Mutations in a minibinder against the UPF0102 protein J4N83_03035

The starting design was a 92-residue minibinder that lay against a helix and a strand of the UPF0102 protein J4N83_03035 from a Chloroflexota bacterium. Every structure and effect reported here came from computational prediction, not measurement.

Target sequence: MTRSRKSLGAFGESYAVALLTRSGYRVLSRNVRLTSGEIDIVARDGETLVFVEVRTRQSDRFGSPEESVTRAKAQRLIDLGHEYVQAHDVTSEEWRIDVVALEVDRKGNVTRADLIKSAVG

Starting design: MERIKLFNPDDPLIRAEQFAFKLYFGINEELGPDDFDELAEEIKKRVEEYLKEVPDDKEAKEFLEFVLKHFDEFIAYFKTVFELDKEEKKKQ

Co-folded model of the target and the binder:
């Protein structure tokens, strides 16, 4: 089974859906394309609407440090969240942005999976 | 901000799930089966084929048997992924 770097991101997003589902999230949609960009995953955590950004990194021999979302990316995610709720007529609902951070070794095994709730605010 | 670990990588069921999910992902990309039952059966078939090809590695054999034994305990999460993938394609 062969994966490219493009496939690593796609793999990470798909696996994140499985992980979120096991964690009790209700995943509603993936790769939601909006005017200002794309939301990786849209889900519910109870009554709260959650936009999930998936970050997948391949570890190396020295390990990769966990990266937080940059300020610019954080603002883009916030803008996407506002666009989504406007487009779906859910502006009155509570919502937040979470991050799923995955670390994958060279054999394709996920060695770390963190859910960071309210990662962008 | 709250950080939560989503799994214990040393949990045998998680290890089995990850192995099976790698097969799920590869089969879905390669073949694109029309329904989930077809995809799930292909996963099992490939695990069974691996079992026939590595008879002298006790540890690998036991792991692959564990994957098959516990398949039903994680397959529901793969179905969710499959259904969302199909919904995305309908919108395109």
């Amino acid at each position: 089974m062969t994966r490219s770097r493009k496939s690593l991101g796609a793999f990470g997003e798909s696996y994140a859906v499985a992980l979120l589902t096991r964690s009790g999230y209700r995943v509603l949609s993936r790769n939601v394309r909006l005017t200002s960009g794309e939301i990786d995953i849209v889900a519910r955590d109870g009554e709260t609407l959650v936009f999930v950004e998936v970050r997948t990194r391949q570890s190396d021999r020295f390990g990769s440090p966990e990266e937080s979302v940059t300020r610019a990316k954080a603002q883009r995610l916030i803008d996407l969240g506002h666009e989504y709720v406007q487009a779906h007529d859910v502006t009155s609902e509570e919502w937040r942005i979470d991050v799923v951070a995955l670390e994958v070794d060279r054999k394709g095994n996920v060695t770390r999976a963190d859910l960071i709730k309210s990662a962008v605010g | 901000m709250e950080r939560i670990k989503l799994f214990n990588p040393d949990d045998p069921l998680i290890r089995a799930e990850q192995f099976a999910f790698k097969l799920y992902f590869g089969i879905n990309e390669e073949l694109g089966p029309d329904d989930f039952d077809e995809l799930a059966e292909e996963i099992k078939k490939r695990v069974e084929e691996y079992l026939k090809e590595v008879p002298d590695d006790k540890e690998a054999k036991e792991f692959l048997e564990f994957v098959l034994k516990h398949f039903d305990e994680f397959i529901a999460y793969f179905k969710t992924v499959f259904e969302l993938d199909k919904e995305e394609k309908k919108k395109q």

The binder's first strand paired with the target's, with backbone hydrogen bonds joining binder Glu2, Ile4 and the nearby loop residue Leu6 to target Lys117, Leu115 and Ala113, respectively. Binder helix 1 set Phe21 and Phe25 against the target helix around Phe11 and Ser14, while binder Glu17 formed a salt bridge with target Arg22. From binder helix 3, Tyr77, Val81 and Leu84 covered the adjoining target surface around Val17 and Ala18.

Design 1. Glu2Ile + Leu6Phe ranked far below the starting design, and the binder could not be placed reliably. Binder Leu6 had nestled among target Leu19, Ala113, Asp114 and Leu115, while Glu2 had lain against target Lys117. A phenyl ring may have been too large for that recess, but the loss of an acid beside a lysine could also have contributed.

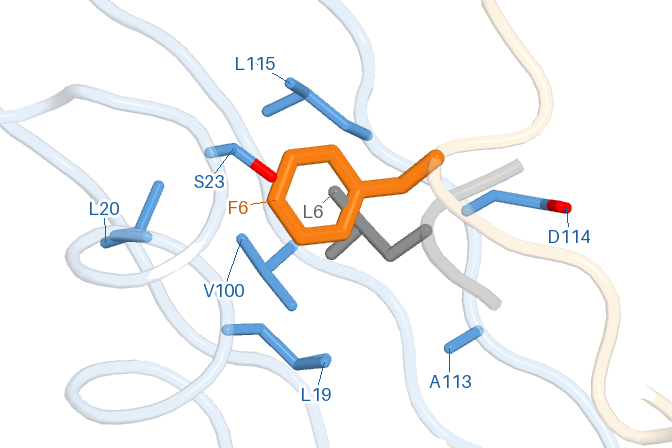
Leu6Phe near target Leu19, Ala113 and Leu115, with the old side chain gray, the new one orange and target residues blue. Here and below, any dashes link polar atoms that lie close in one sampled model; a bond that most other predictions lack is treated as absent in the text.

Design 2. Val81Ile reduced predicted binding. In binder helix 3, isoleucine met the same target residues as valine: Ser14, Val17 and Ala18. The extra methylene group found no new partner, suggesting that the helices approached too closely here to accommodate more bulk.

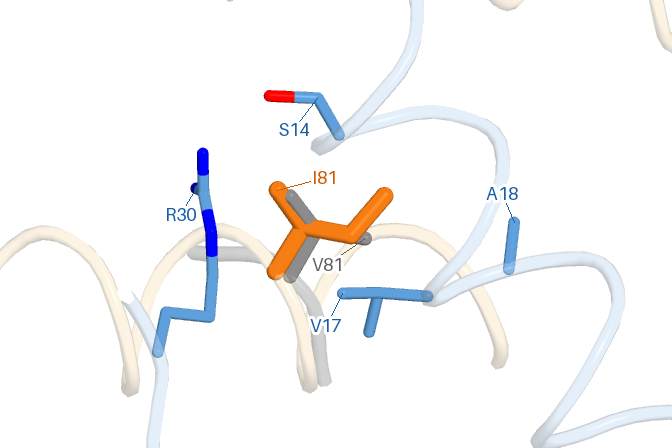
Val81Ile beside target Ser14, Val17 and Ala18.

Design 3. Met1Phe left predicted binding essentially unchanged. At the binder's N-terminus, the ring rested against target Ile116 and Ala119, as methionine had. Exchanging one large hydrophobic group for another brought no evident advantage, and the starting design remained the incumbent.

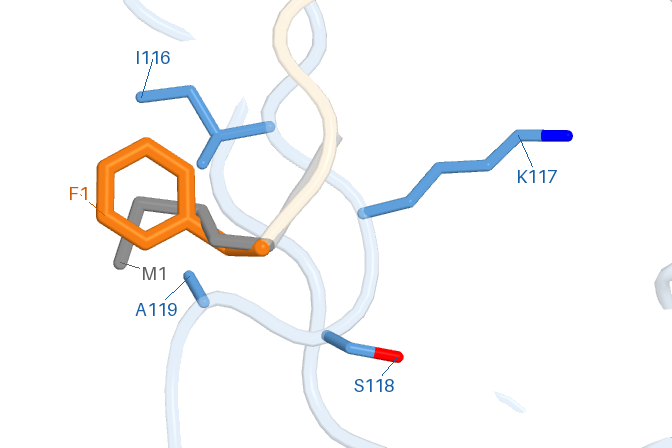
Met1Phe with target Ile116 through Ala119.

Design 4. Gly26Ala gave a predicted gain and became the incumbent. Neither residue made lasting contact with the target, so the contacts did not explain the result. Alanine favors helical structure more than glycine does, and it may have steadied binder helix 1 next to the interface residue Phe25.

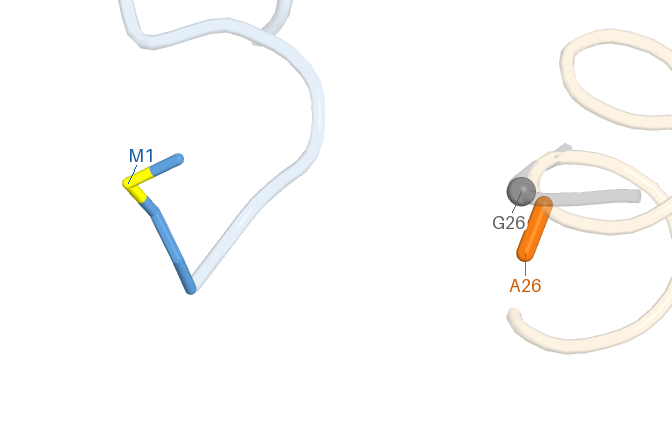
Gly26Ala, shown with target Met1.

Design 5. With Lys22Gln + Ala26Glu, predicted affinity increased, and both mutations were carried forward. In binder helix 1, Gln22 retained lysine's contact with target Phe11 and hydrogen bond to Asn109, but not its interactions with Lys107 and Gly108. Binder Glu26 had no stable target partner. Elsewhere, binder Asp85 gained a salt bridge to target Arg30, and binder Glu88 lost its hydrogen bond to target Asn31. A more negative binder may have suited this arginine- and lysine-rich surface, although neither mutation was tested alone.

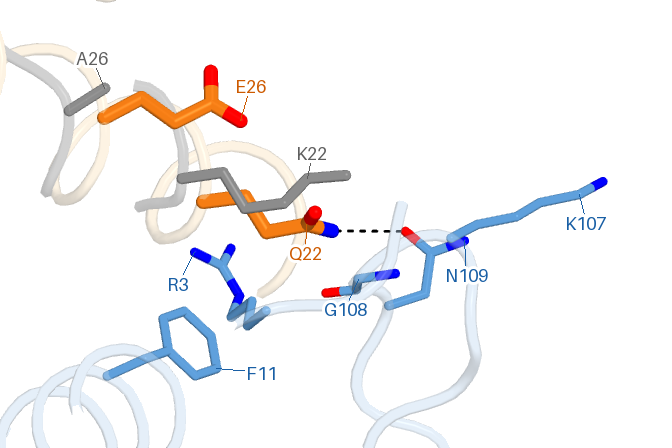
Lys22Gln + Ala26Glu with target Arg3, Phe11 and Lys107 through Asn109.

Design 6. Gln18Ala ranked about level with the incumbent and was not adopted. From binder helix 1, glutamine had reached target Tyr15, Asn109 and Val110, whereas alanine reached only Val110. Binder Gln22 acquired a hydrogen bond to the backbone of target Gly108. Either the lost contacts were worth little or the new bond offset them.

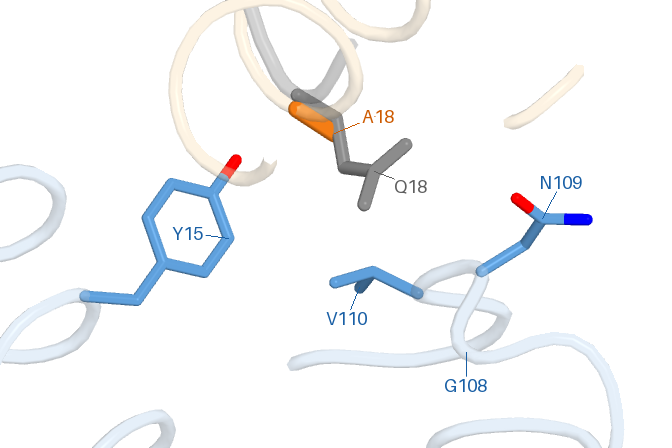
Gln18Ala near target Tyr15, Asn109 and Val110.

Design 7. Leu84Phe produced a predicted loss. In binder helix 3, leucine had spanned target Val17, Val27 and Arg30. The ring gave up Val17 and lay along the target strand from Val27 to Arg30. Binder Thr80 also lost target Val17, and binder Gln18 lost target Tyr15 and Asn109. New hydrogen bonds appeared elsewhere, but the larger side chain may have eased the binder away from the target helix.

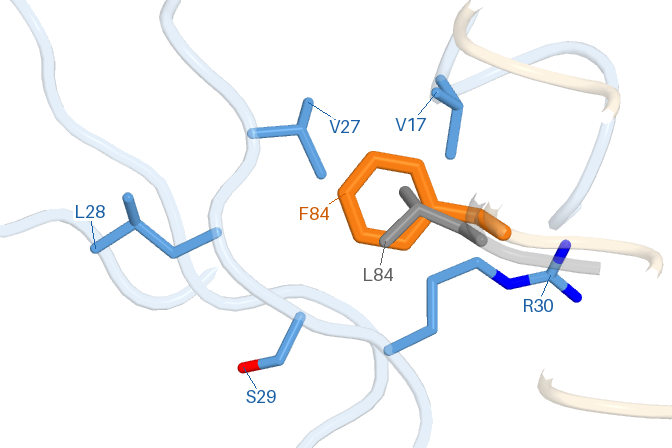
Leu84Phe with target Val17 and Val27 through Arg30.

Design 8. Gln18Asn + Tyr77Arg + Val81Phe sharply decreased predicted affinity and yielded no trustworthy binding arrangement. Binder Tyr77 had covered target Ala18, Thr21 and Arg22, so arginine there would have brought like charges together. Phenylalanine at binder position 81 added bulk where even isoleucine had been unfavorable. Both were plausible causes, inseparable from each other or from the shortening of binder Gln18.

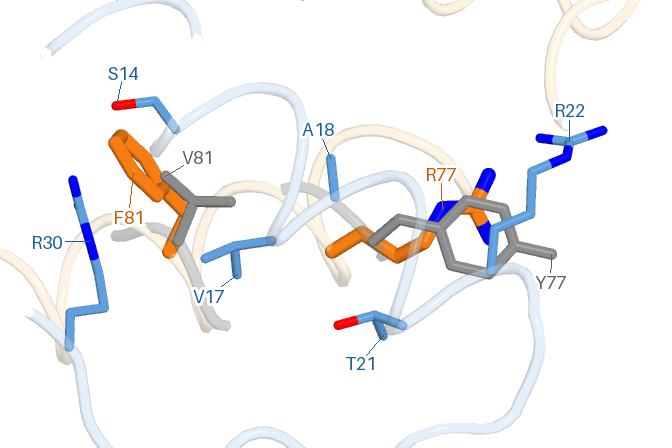
Tyr77Arg and Val81Phe with target Val17, Ala18, Thr21 and Arg22.

Design 9. For Phe21Ile + Phe25Trp + Thr80Asp, the predicted loss was large, and the binder's position became uncertain. Binder Phe21 had fitted against target Phe11, Ser14, Tyr15 and Ala18, with Phe25 alongside on target Ala10, Phe11 and Ser14. The mutations reshaped this aromatic patch and put a charge where binder Thr80 had met the nonpolar target Val17. Any of them could have disrupted the fit.

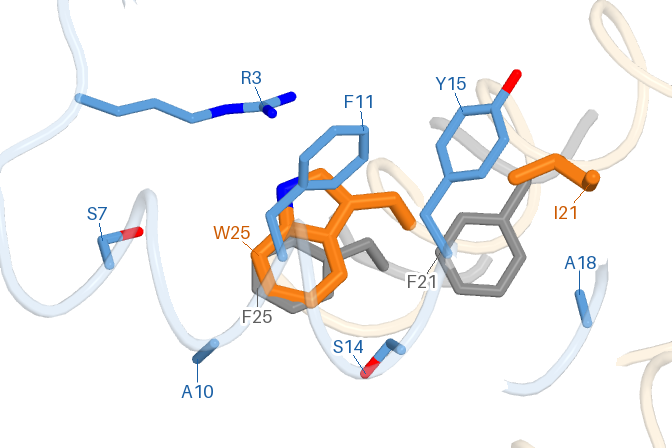
Phe21Ile and Phe25Trp with target Ala10, Phe11, Ser14 and Tyr15.

Design 10. Phe21Arg + Asp85Glu ranked far lower than the incumbent, with no dependable model of the complex. Arginine placed a charge at the largely nonpolar site of binder Phe21, where burial would probably be costly. Glutamate kept the charge of binder Asp85, but its added length may have disturbed the salt bridge with target Arg30.

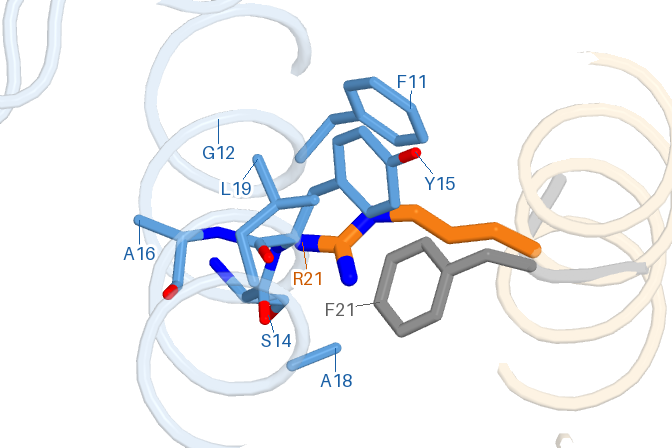
Phe21Arg, overlaid on the earlier design's pose, with target Phe11, Ser14, Tyr15 and Ala18.

Design 11. Glu2Lys + Phe21Tyr + Phe25Val greatly reduced predicted binding. Binder Tyr21 kept target Phe11 and Tyr15 but lost Ser14 and Ala18, and binder Val25 reached only target Phe11, which binder Gln22 no longer touched. Binder Lys2 preserved the backbone hydrogen bond to target Lys117 but lost the accompanying packing. Thinner coverage of the target helix and repulsion between the lysines were both possible explanations.

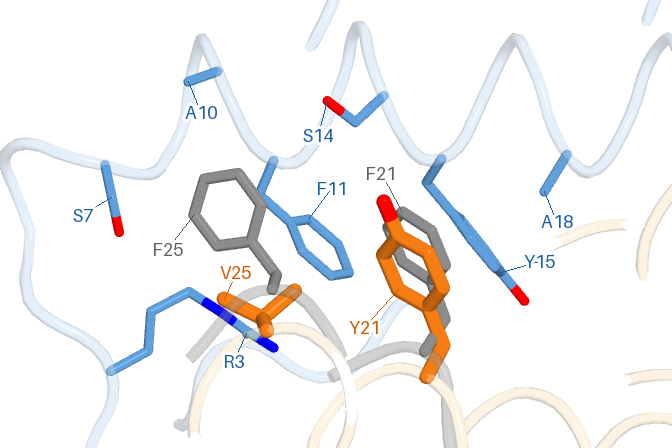
Phe21Tyr and Phe25Val with target Ala10, Phe11, Ser14, Tyr15 and Ala18.

Design 12. Met1Gln caused a steep decrease in predicted affinity. Glutamine still lay against target Ile116 and Ala119, and it added a hydrogen bond to the Ala119 backbone. Although the binder's terminus became more polar, these contacts did not account for so large a loss.

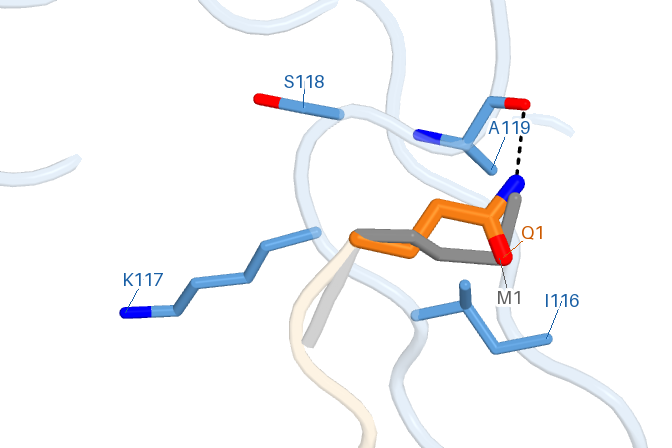
Met1Gln beside target Ile116 through Ala119.

Design 13. Ile14Val + Glu87Pro + Lys91Leu ranked much lower. In binder helix 1, valine only grazed target Arg22, against which isoleucine had rested. In helix 3, binder positions 87 and 91 lost their marginal contacts with target Leu28 and Arg30. Binder Phe7 also lost a backbone hydrogen bond to target Ala113, and binder Phe21 and Thr80 parted from target Ala18 and Val17. Proline may have distorted helix 3, though its effect was not isolated.

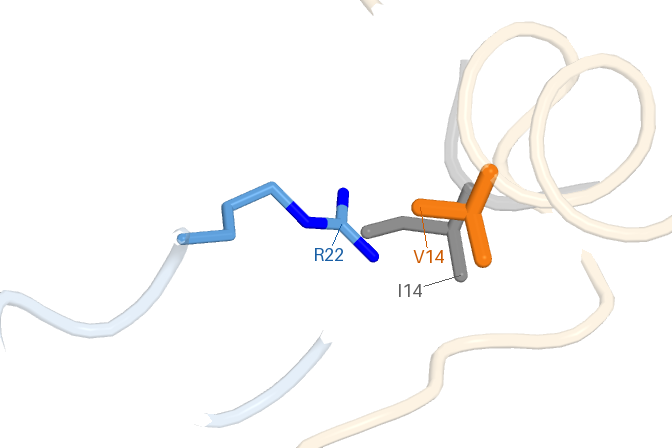
Ile14Val next to target Arg22.

Design 14. After Leu13Lys, predicted binding was reduced. Neither side chain at this helix 1 position engaged the target consistently, yet binder Asp85 lost its salt bridge to target Arg30 and binder Gln18 lost contact with target Asn109. The effect was presumably indirect, perhaps through the binder's own packing or its added positive charge.

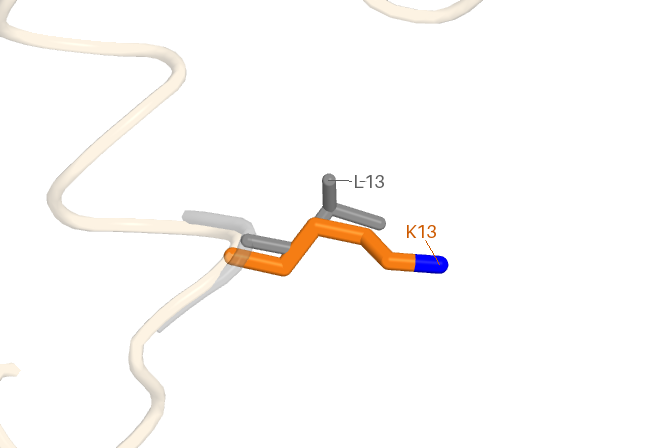
Leu13Lys, with no target residue near enough to be drawn.

Design 15. Met1Gln + Gln18Ala + Val81Ala improved predicted binding, replacing design 5 as the incumbent. Binder Gln1 stayed against target Ile116 and Ala119, binder Ala18 only brushed target Tyr15 and Val110, and binder Ala81 kept just target Val17. Binder Asp85 gained a hydrogen bond to target Ser14, Leu84 reached target Ser29, and Gln22 bonded to the backbone of target Gly108. A smaller residue at position 81 may have let helix 3 settle closer. However, Val81Ala was never tested alone, and Met1Gln by itself had been strongly unfavorable, so the gain could be assigned only to the combination.

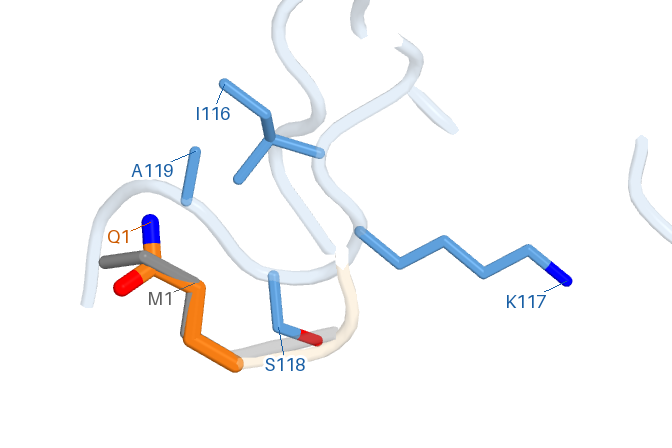
Met1Gln, shown with target Ile116, Lys117, Ser118 and Ala119.

Design 16. Gln1Gly + Leu6Ala + Ala81Val led to a large predicted loss. Binder Gly1 gave up target Ile116 and Ala119, merely skimming Lys117 and Ser118. Binder Ala6 kept its backbone hydrogen bonds but no longer reached target Leu115. Binder Val81 regained target Ser14 and Ala18, while the bond from binder Asp85 to Ser14 disappeared. Looser packing along the strand and renewed crowding under helix 3 may both have contributed.

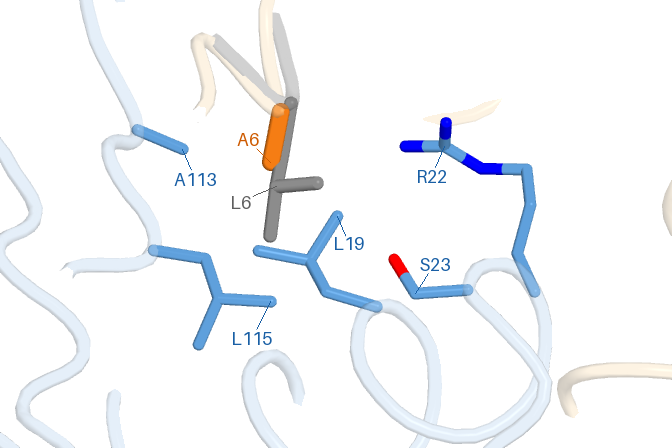
Leu6Ala with target Leu19, Arg22, Ala113 and Leu115.

Design 15 was the best overall and ranked far above the start, with a confidently predicted interface. Relative to the starting design, it carried Met1Gln + Gln18Ala + Lys22Gln + Gly26Glu + Val81Ala.

Final design: QERIKLFNPDDPLIRAEAFAFQLYFEINEELGPDDFDELAEEIKKRVEEYLKEVPDDKEAKEFLEFVLKHFDEFIAYFKTAFELDKEEKKKQ

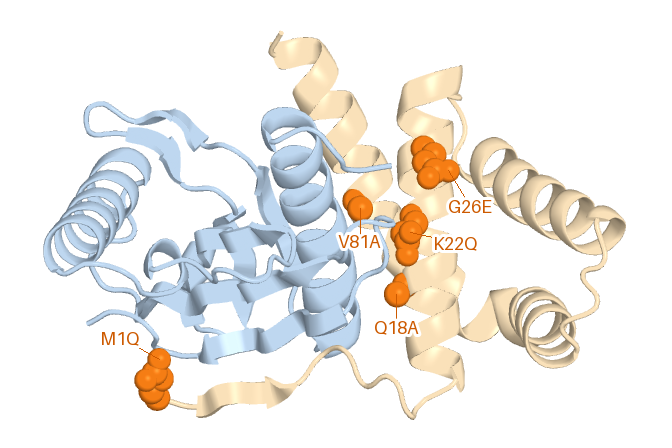
The final complex, with the target pale blue, the binder pale orange and side chains that differ from the start as orange spheres.

Overall, the predictions favored a binder that paired with the target strand from Ala113 to Lys117 and covered the neighboring helix with closely fitted nonpolar side chains. Leucine at binder position 6, phenylalanine at 21 and 25, and leucine at 84 carried much of this packing, although only position 84 was tested singly. Around them, the favored design set binder Glu17 and Asp85 against target Arg22 and Arg30. The predictions also favored a helix-forming residue over glycine at binder position 26 and, within combinations, glutamine at 22 and alanine at 81. Position 18 did not need a long side chain, and the preference at position 1 depended on context. They disfavored extra bulk at binder positions 81 and 84, lysine at 13, and combinations that replaced Leu6, altered the phenylalanine pair or put proline in helix 3.